How does a binder grip helices that offer greasy and polar side chains side by side? That is the problem posed by this site on a DUF4936 family protein from an unclassified Aquabacterium, where leucines and alanines lie among glutamines, a serine and an aspartate. The binder is a nanobody. All structures and binding outcomes here are computed predictions, not measurements.

Target: MTTADAAPAKALFIYYKVDPAHAQAFENAVRQMQTALRQSHENLTARLWVRAEAKASAQTWMETYEHPDGVSVLLATLIELAAQDLPAGQIGDRHAEMFSNID

Starting nanobody: QVQLVESGGGLVQAGGSLRLSCAASGFTLDIYTNAWFRRAPGKEREFVAAIRNKDGSTYYTDSVKGRFTISRDHAKNTVSLQMNSLRPEDTAVYYCARLEFFFIGGIPFLYLYWGQGTRVTVSA

Residues are numbered sequentially along each chain, not by an antibody scheme. Initially, the binder's CDR3 loop lies across target Ala36, Gln39 and Leu78, its CDR2 loop reaches target Gln84 and Asp85, and its framework covers target Leu74 and Thr77. Each candidate alters the current lead, the best nanobody so far, and is compared with it.

The first candidate changes phenylalanine 101 to leucine and tyrosine 111 to proline, and comes out behind in the prediction. In CDR3, Phe101 rests on target Ala36 and Tyr111 grazes target Ser40. The altered nanobody cannot be placed reliably, so contacts offer no explanation.

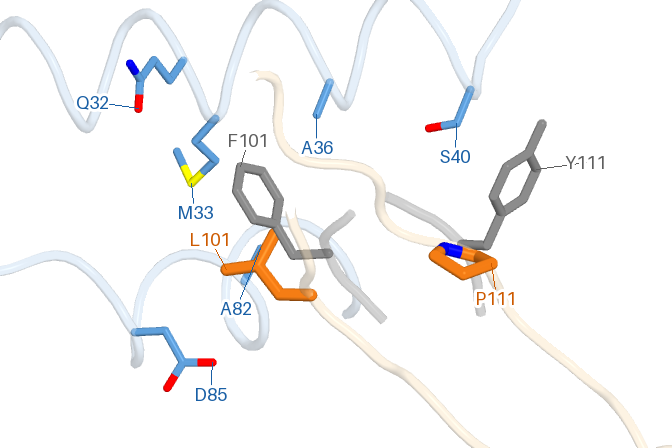
Phenylalanine 101 to leucine and tyrosine 111 to proline, with old side chains gray, new ones orange, and target residues including Ala36 and Ser40 blue. The close-ups each come from a single predicted structure, whose polar contacts are dashed; only those that persist from model to model count as bonds in the text.

Asparagine 53 to arginine with tyrosine 111 to asparagine comes out ahead and becomes the current lead. In CDR2, Asn53 has no lasting contact, whereas Arg53 forms a salt bridge with target Asp85, against which binder Arg52 stops packing. Asn111 only skims the target. The new charge pair plausibly helps, though neither substitution is tested alone.

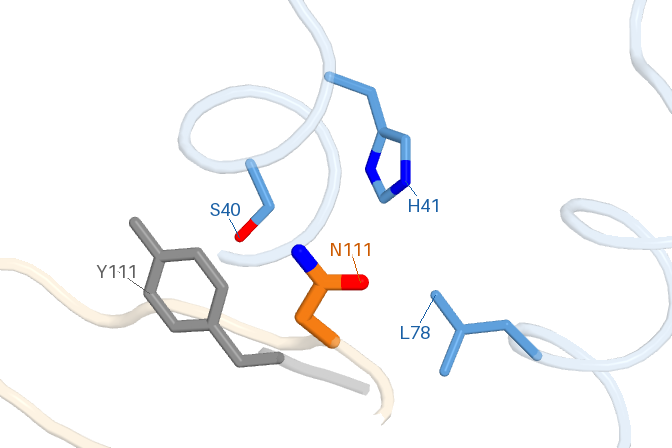
Tyrosine 111 to asparagine, beside target Ser40, His41 and Leu78.

Changing glutamate 100 to asparagine also puts the design ahead, and the substitution is carried forward. Neither residue at this CDR3 position steadily touches the target, so the gain has no evident contact behind it. Shedding a negative charge may matter.

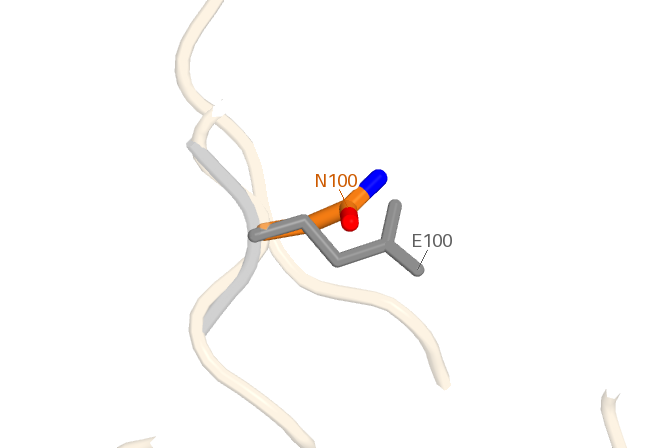
Glutamate 100 to asparagine, with no target residue near enough to draw.

Isoleucine 107 to serine comes out about level, leaving the lead unchanged. The small serine gives up most of this CDR3 position's packing against target Gln39, but the backbone of binder Pro108 gains a hydrogen bond to that glutamine, perhaps compensating.

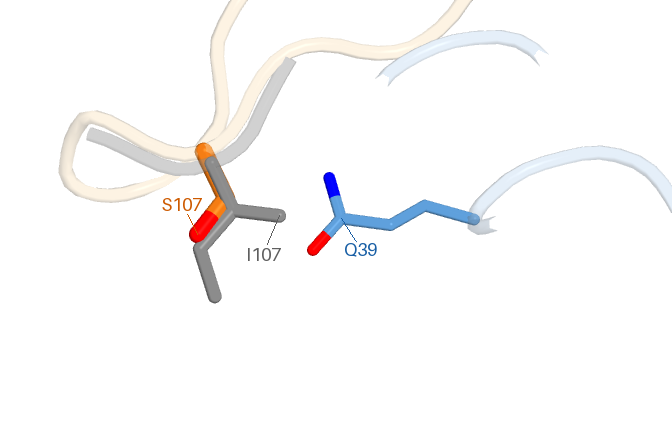
Isoleucine 107 to serine, beside target Gln39.

With threonine 33 to arginine, in CDR1, the prediction falls far behind. Thr33 hydrogen-bonds to target Asp85; Arg33 forms a salt bridge there and also reaches target Leu81 and Gln84. However, binder Arg52 loses its salt bridge, Arg53 its packing and Tyr59 its hydrogen bond, suggesting that another long side chain crowds this corner.

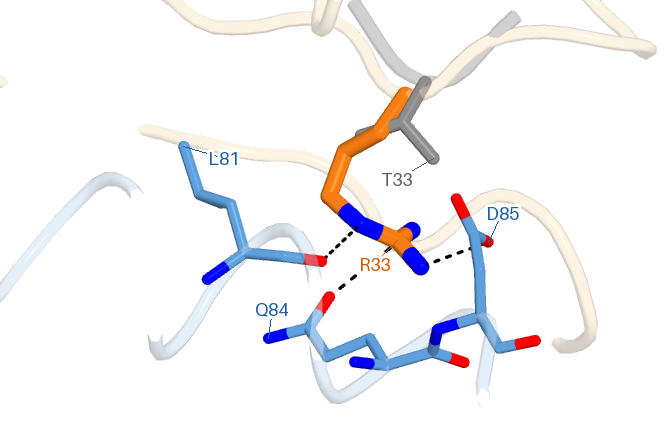
Threonine 33 to arginine, with target Leu81, Gln84 and Asp85.

Pairing phenylalanine 101 to isoleucine with phenylalanine 109 to tyrosine leaves the candidate behind. Tyr109 preserves CDR3's contact with target Gln39, but Ile101 loses the ring's hold on target Gln32 and Ala36. Binder Leu99 and Leu110 also lose contacts, as though the loop sits less snugly.

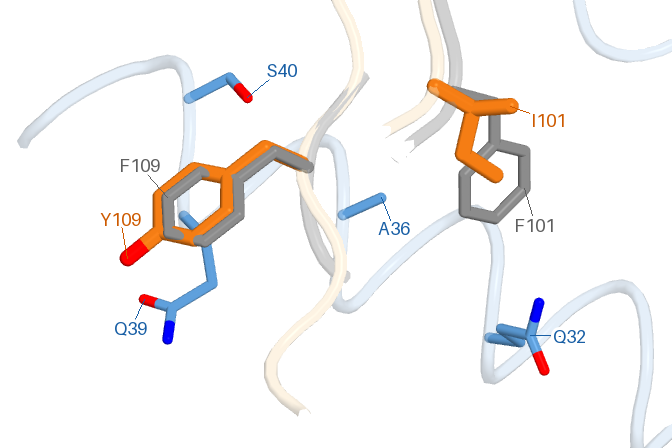
Phenylalanine 101 to isoleucine and phenylalanine 109 to tyrosine, near target Gln32, Ala36 and Gln39.

Leucine 110 to phenylalanine comes out far behind. Leu110, in CDR3, nestles among target Ala36, Leu37, Leu78 and Ala82, while its backbone hydrogen-bonds to target Ala36 and Ser40. No dependable arrangement emerges for the variant, but the ring may simply be too large for this hydrophobic pocket.

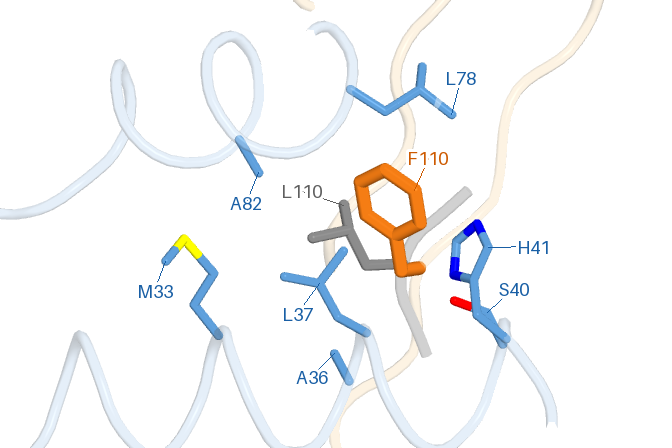
Leucine 110 to phenylalanine, among target Ala36, Leu37, Leu78 and Ala82.

In CDR2, tyrosine 59 to threonine finishes roughly even and is not kept. Tyr59 lies against target Gln84 and hydrogen-bonds to it, while the shorter threonine scarcely reaches. That contact appears dispensable.

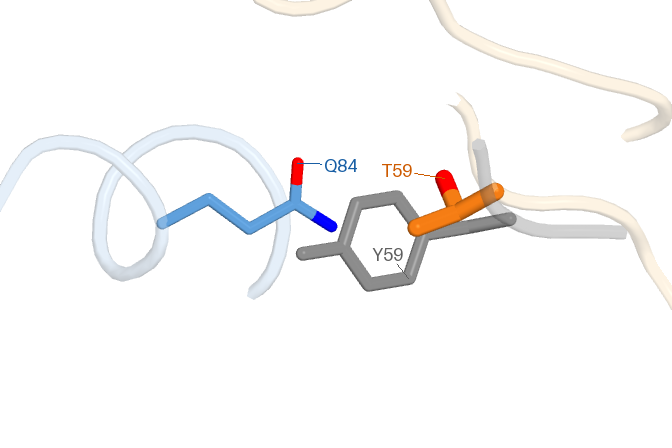
Tyrosine 59 to threonine, beside target Gln84.

Arginine 52 to glycine plus leucine 110 to isoleucine also comes out about level, so the lead stands. Glycine forfeits the hydrogen bond to target Gln84's backbone and the salt bridge to target Asp85. Ile110 stays in the pocket but loses target Leu78 and the backbone bond to Ala36. A new hydrogen bond from binder Lys54 to target Leu86's backbone may offset some of this.

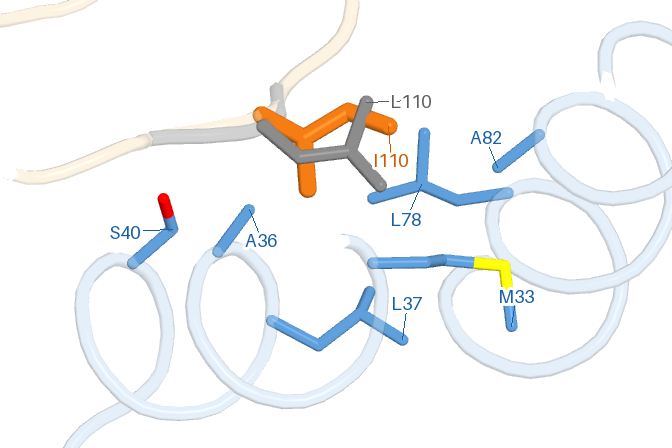
Leucine 110 to isoleucine, among target Ala36, Leu37, Leu78 and Ala82.

Changing phenylalanine 109 to glycine puts the design behind. The ring's packing on target Gln39 disappears, leaving faint contact with target Ala36 and Ser40. Both the lost surface and glycine's flexibility could contribute.

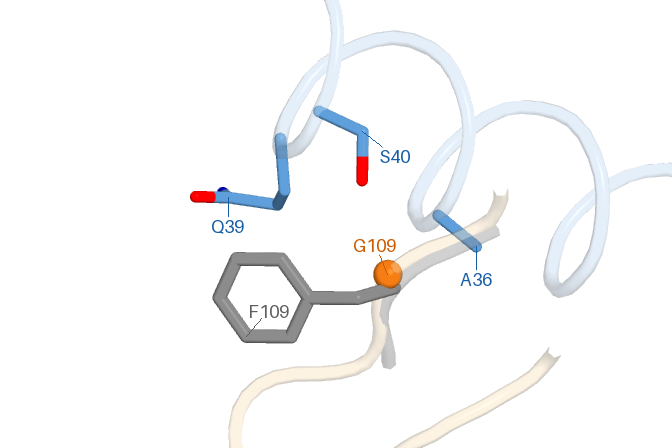
Phenylalanine 109 to glycine, near target Ala36, Gln39 and Ser40.

Asparagine 34 to threonine leaves the prediction essentially unchanged and is not adopted. Neither side chain at this CDR1 position keeps a contact with the target.

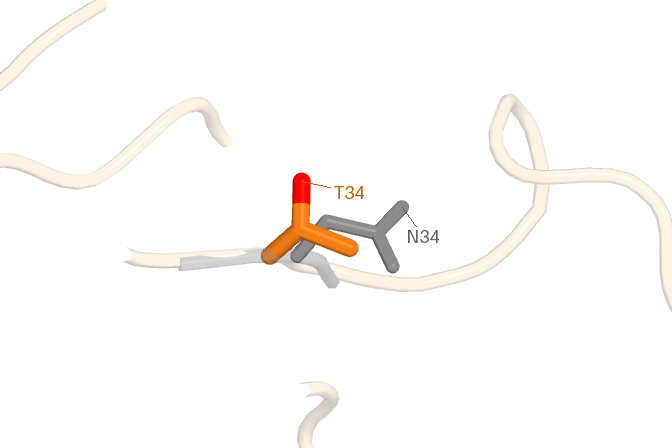
Asparagine 34 to threonine, with no target residue near enough to draw.

Phenylalanine 101 to tyrosine together with phenylalanine 109 to tyrosine comes out ahead, giving a new lead. The rings still rest on target Ala36 and Gln39, and Tyr101 adds a hydrogen bond to target Gln32. The earlier Ile101 candidate differs only at position 101, so the prediction prefers tyrosine to isoleucine there. The gain over the two phenylalanines could come from either substitution.

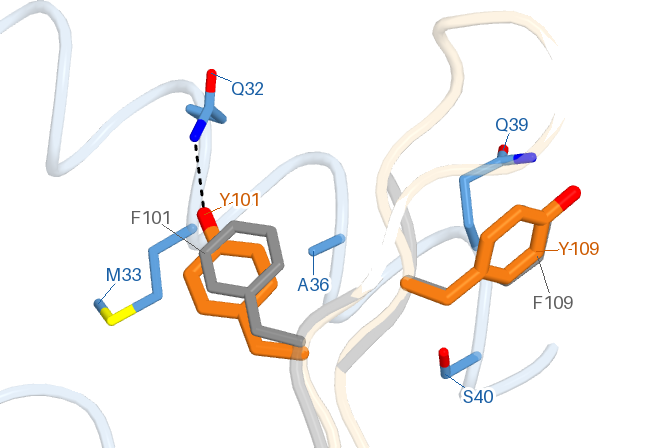
Phenylalanines 101 and 109 to tyrosine, near target Gln32, Ala36 and Gln39.

A candidate combining tyrosine 101 to valine and isoleucine 107 to leucine lands far behind. Val101 lets go of target Gln32 and Ala36, and Leu107 only brushes target Gln39. Although binder Tyr109 and Phe37 gain contacts, binder Phe103 and Pro108 leave target Gln32, and Leu110 loses a backbone bond. A ring at 101 may help seat the whole loop.

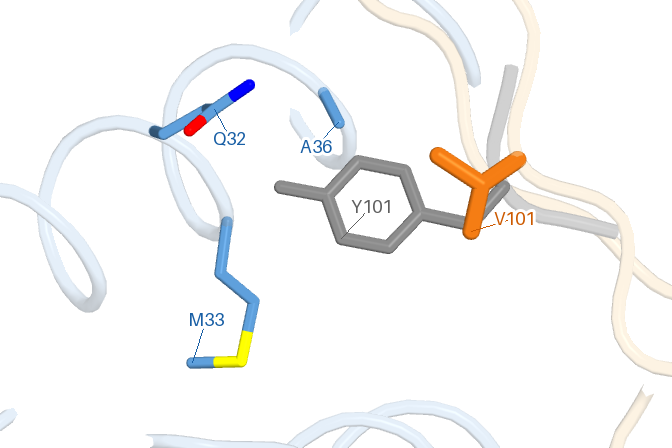
Tyrosine 101 to valine, near target Gln32, Met33 and Ala36.

Arginine 53 to lysine with leucine 110 to isoleucine comes out behind. Lys53 still touches target Asp85, but neither it nor binder Arg52 forms a salt bridge. Ile110 sheds the same contacts as before. Since isoleucine appeared in a level candidate, suspicion leans toward lysine, which lacks arginine's broad hydrogen-bonding tip.

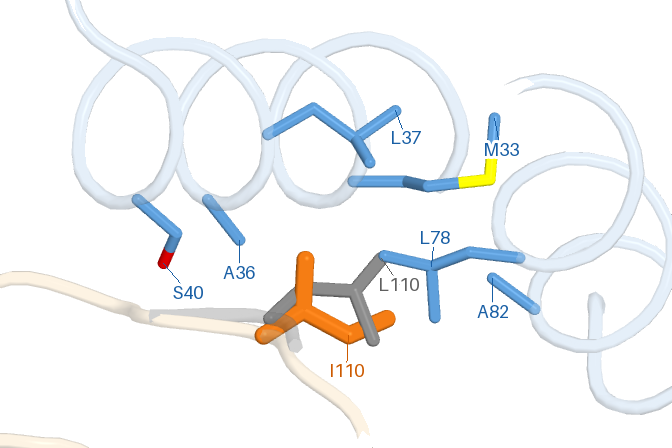
Leucine 110 to isoleucine, with target Ala36, Leu37, Ser40 and Leu78.

Switching arginine 52 to tyrosine and arginine 53 to glutamate drops the design far behind. Both salt bridges to target Asp85 vanish: Tyr52 merely grazes it, and Glu53 finds no stable partner. Replacing positive charges with a negative one probably suits the aspartate poorly.

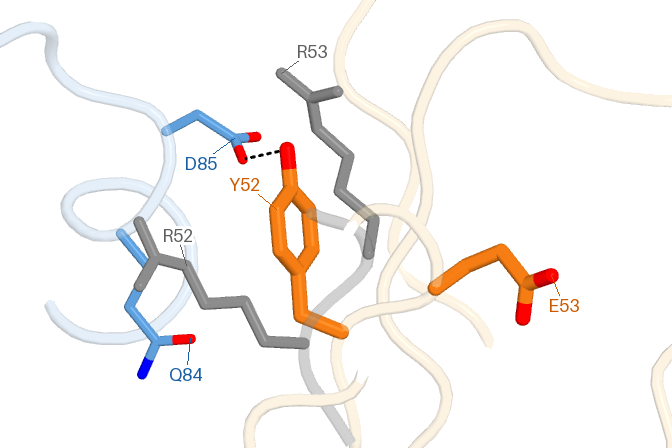
Arginine 52 to tyrosine and arginine 53 to glutamate, near target Gln84 and Asp85.

Tyrosine 109 to threonine with asparagine 111 to glutamate likewise comes out far behind. Thr109 loses target Gln39, while position 111 remains marginal. Binder Tyr101 and Leu110 each lose a hydrogen bond, suggesting a disturbance that spreads along CDR3.

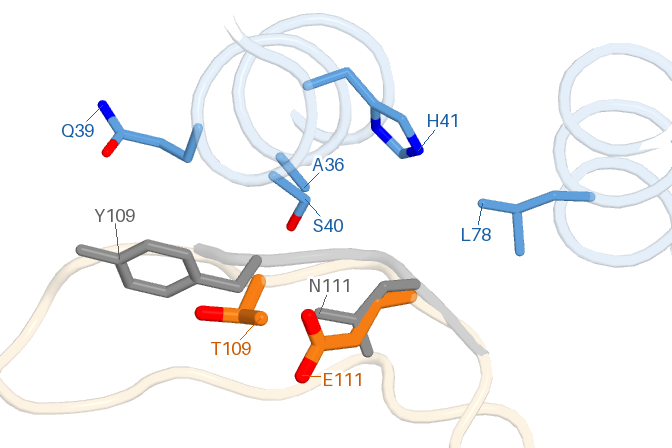
Tyrosine 109 to threonine and asparagine 111 to glutamate, near target Gln39, Ser40 and Leu78.

For arginine 53 to phenylalanine plus leucine 110 to threonine, the prediction is far behind. The pair removes a charged partner of target Asp85 and makes the pocket residue smaller and polar. Either could hurt, but the modelled complex is too uncertain to show new contacts.

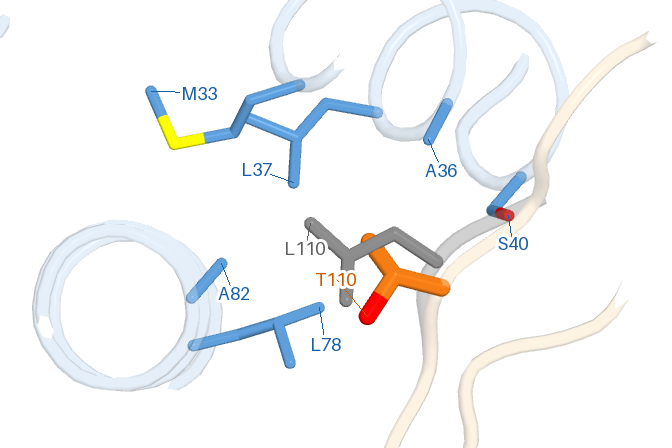
Leucine 110 to threonine, among target Ala36, Leu37, Leu78 and Ala82.

Arginine 52 to threonine with tyrosine 109 to aspartate comes out behind. Thr52 hardly reaches target Gln84 and Asp85, and Asp109 trades packing on target Gln39 for a hydrogen bond to target Ser40. Binder Thr33 and Lys54 gain hydrogen bonds to target Asp85, apparently too little to offset the losses, which extend to binder Tyr101, Pro108 and Leu110.

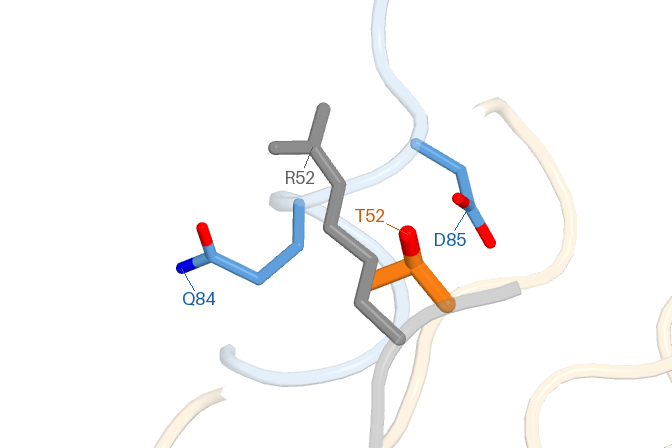
Arginine 52 to threonine, beside target Gln84 and Asp85.

The best design overall carries Arg53, Asn100, Tyr101, Tyr109 and Asn111. It comes out far ahead of the starting nanobody in the prediction, with a confidently modelled interface.

Final nanobody: QVQLVESGGGLVQAGGSLRLSCAASGFTLDIYTNAWFRRAPGKEREFVAAIRRKDGSTYYTDSVKGRFTISRDHAKNTVSLQMNSLRPEDTAVYYCARLNYFFIGGIPYLNLYWGQGTRVTVSA

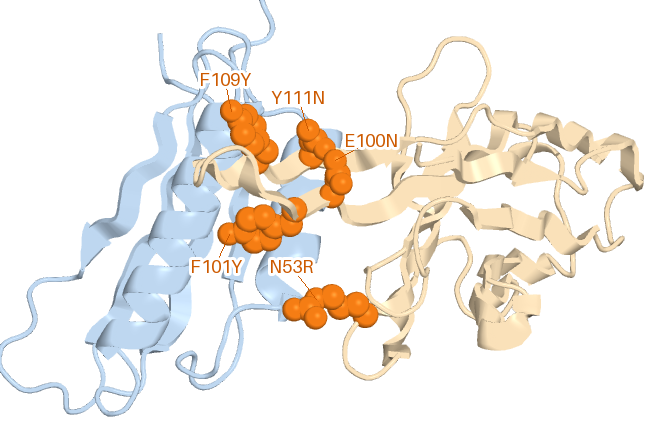
The whole final complex, with the target pale blue, the binder pale orange and side chains that differ from the start as orange spheres.

The predictions favor a binder that fits this target's hydrophobic center closely. Binder Leu110 fills the pocket and anchors the backbone, flanked by Leu99 and Leu112, while framework Phe37, Phe47 and Trp114 cover target Leu74 and Thr77. At the polar edges, they favor aromatic rings at binder positions 101 and 109, best as a pair of tyrosines meeting target Gln32 and Gln39, and arginine at 53 facing target Asp85. Neutral asparagine is preferred to glutamate at binder position 100. Binder positions 34, 59 and 107 each tolerate a small polar replacement, and Arg52 is expendable in at least one combination.

They disfavor phenylalanine at binder position 110, an extra arginine at 33 and glycine at 109. On the less direct evidence of paired substitutions, they also disfavor aliphatic side chains at 101, small polar ones at 109 or 110, and giving up the arginine at 53.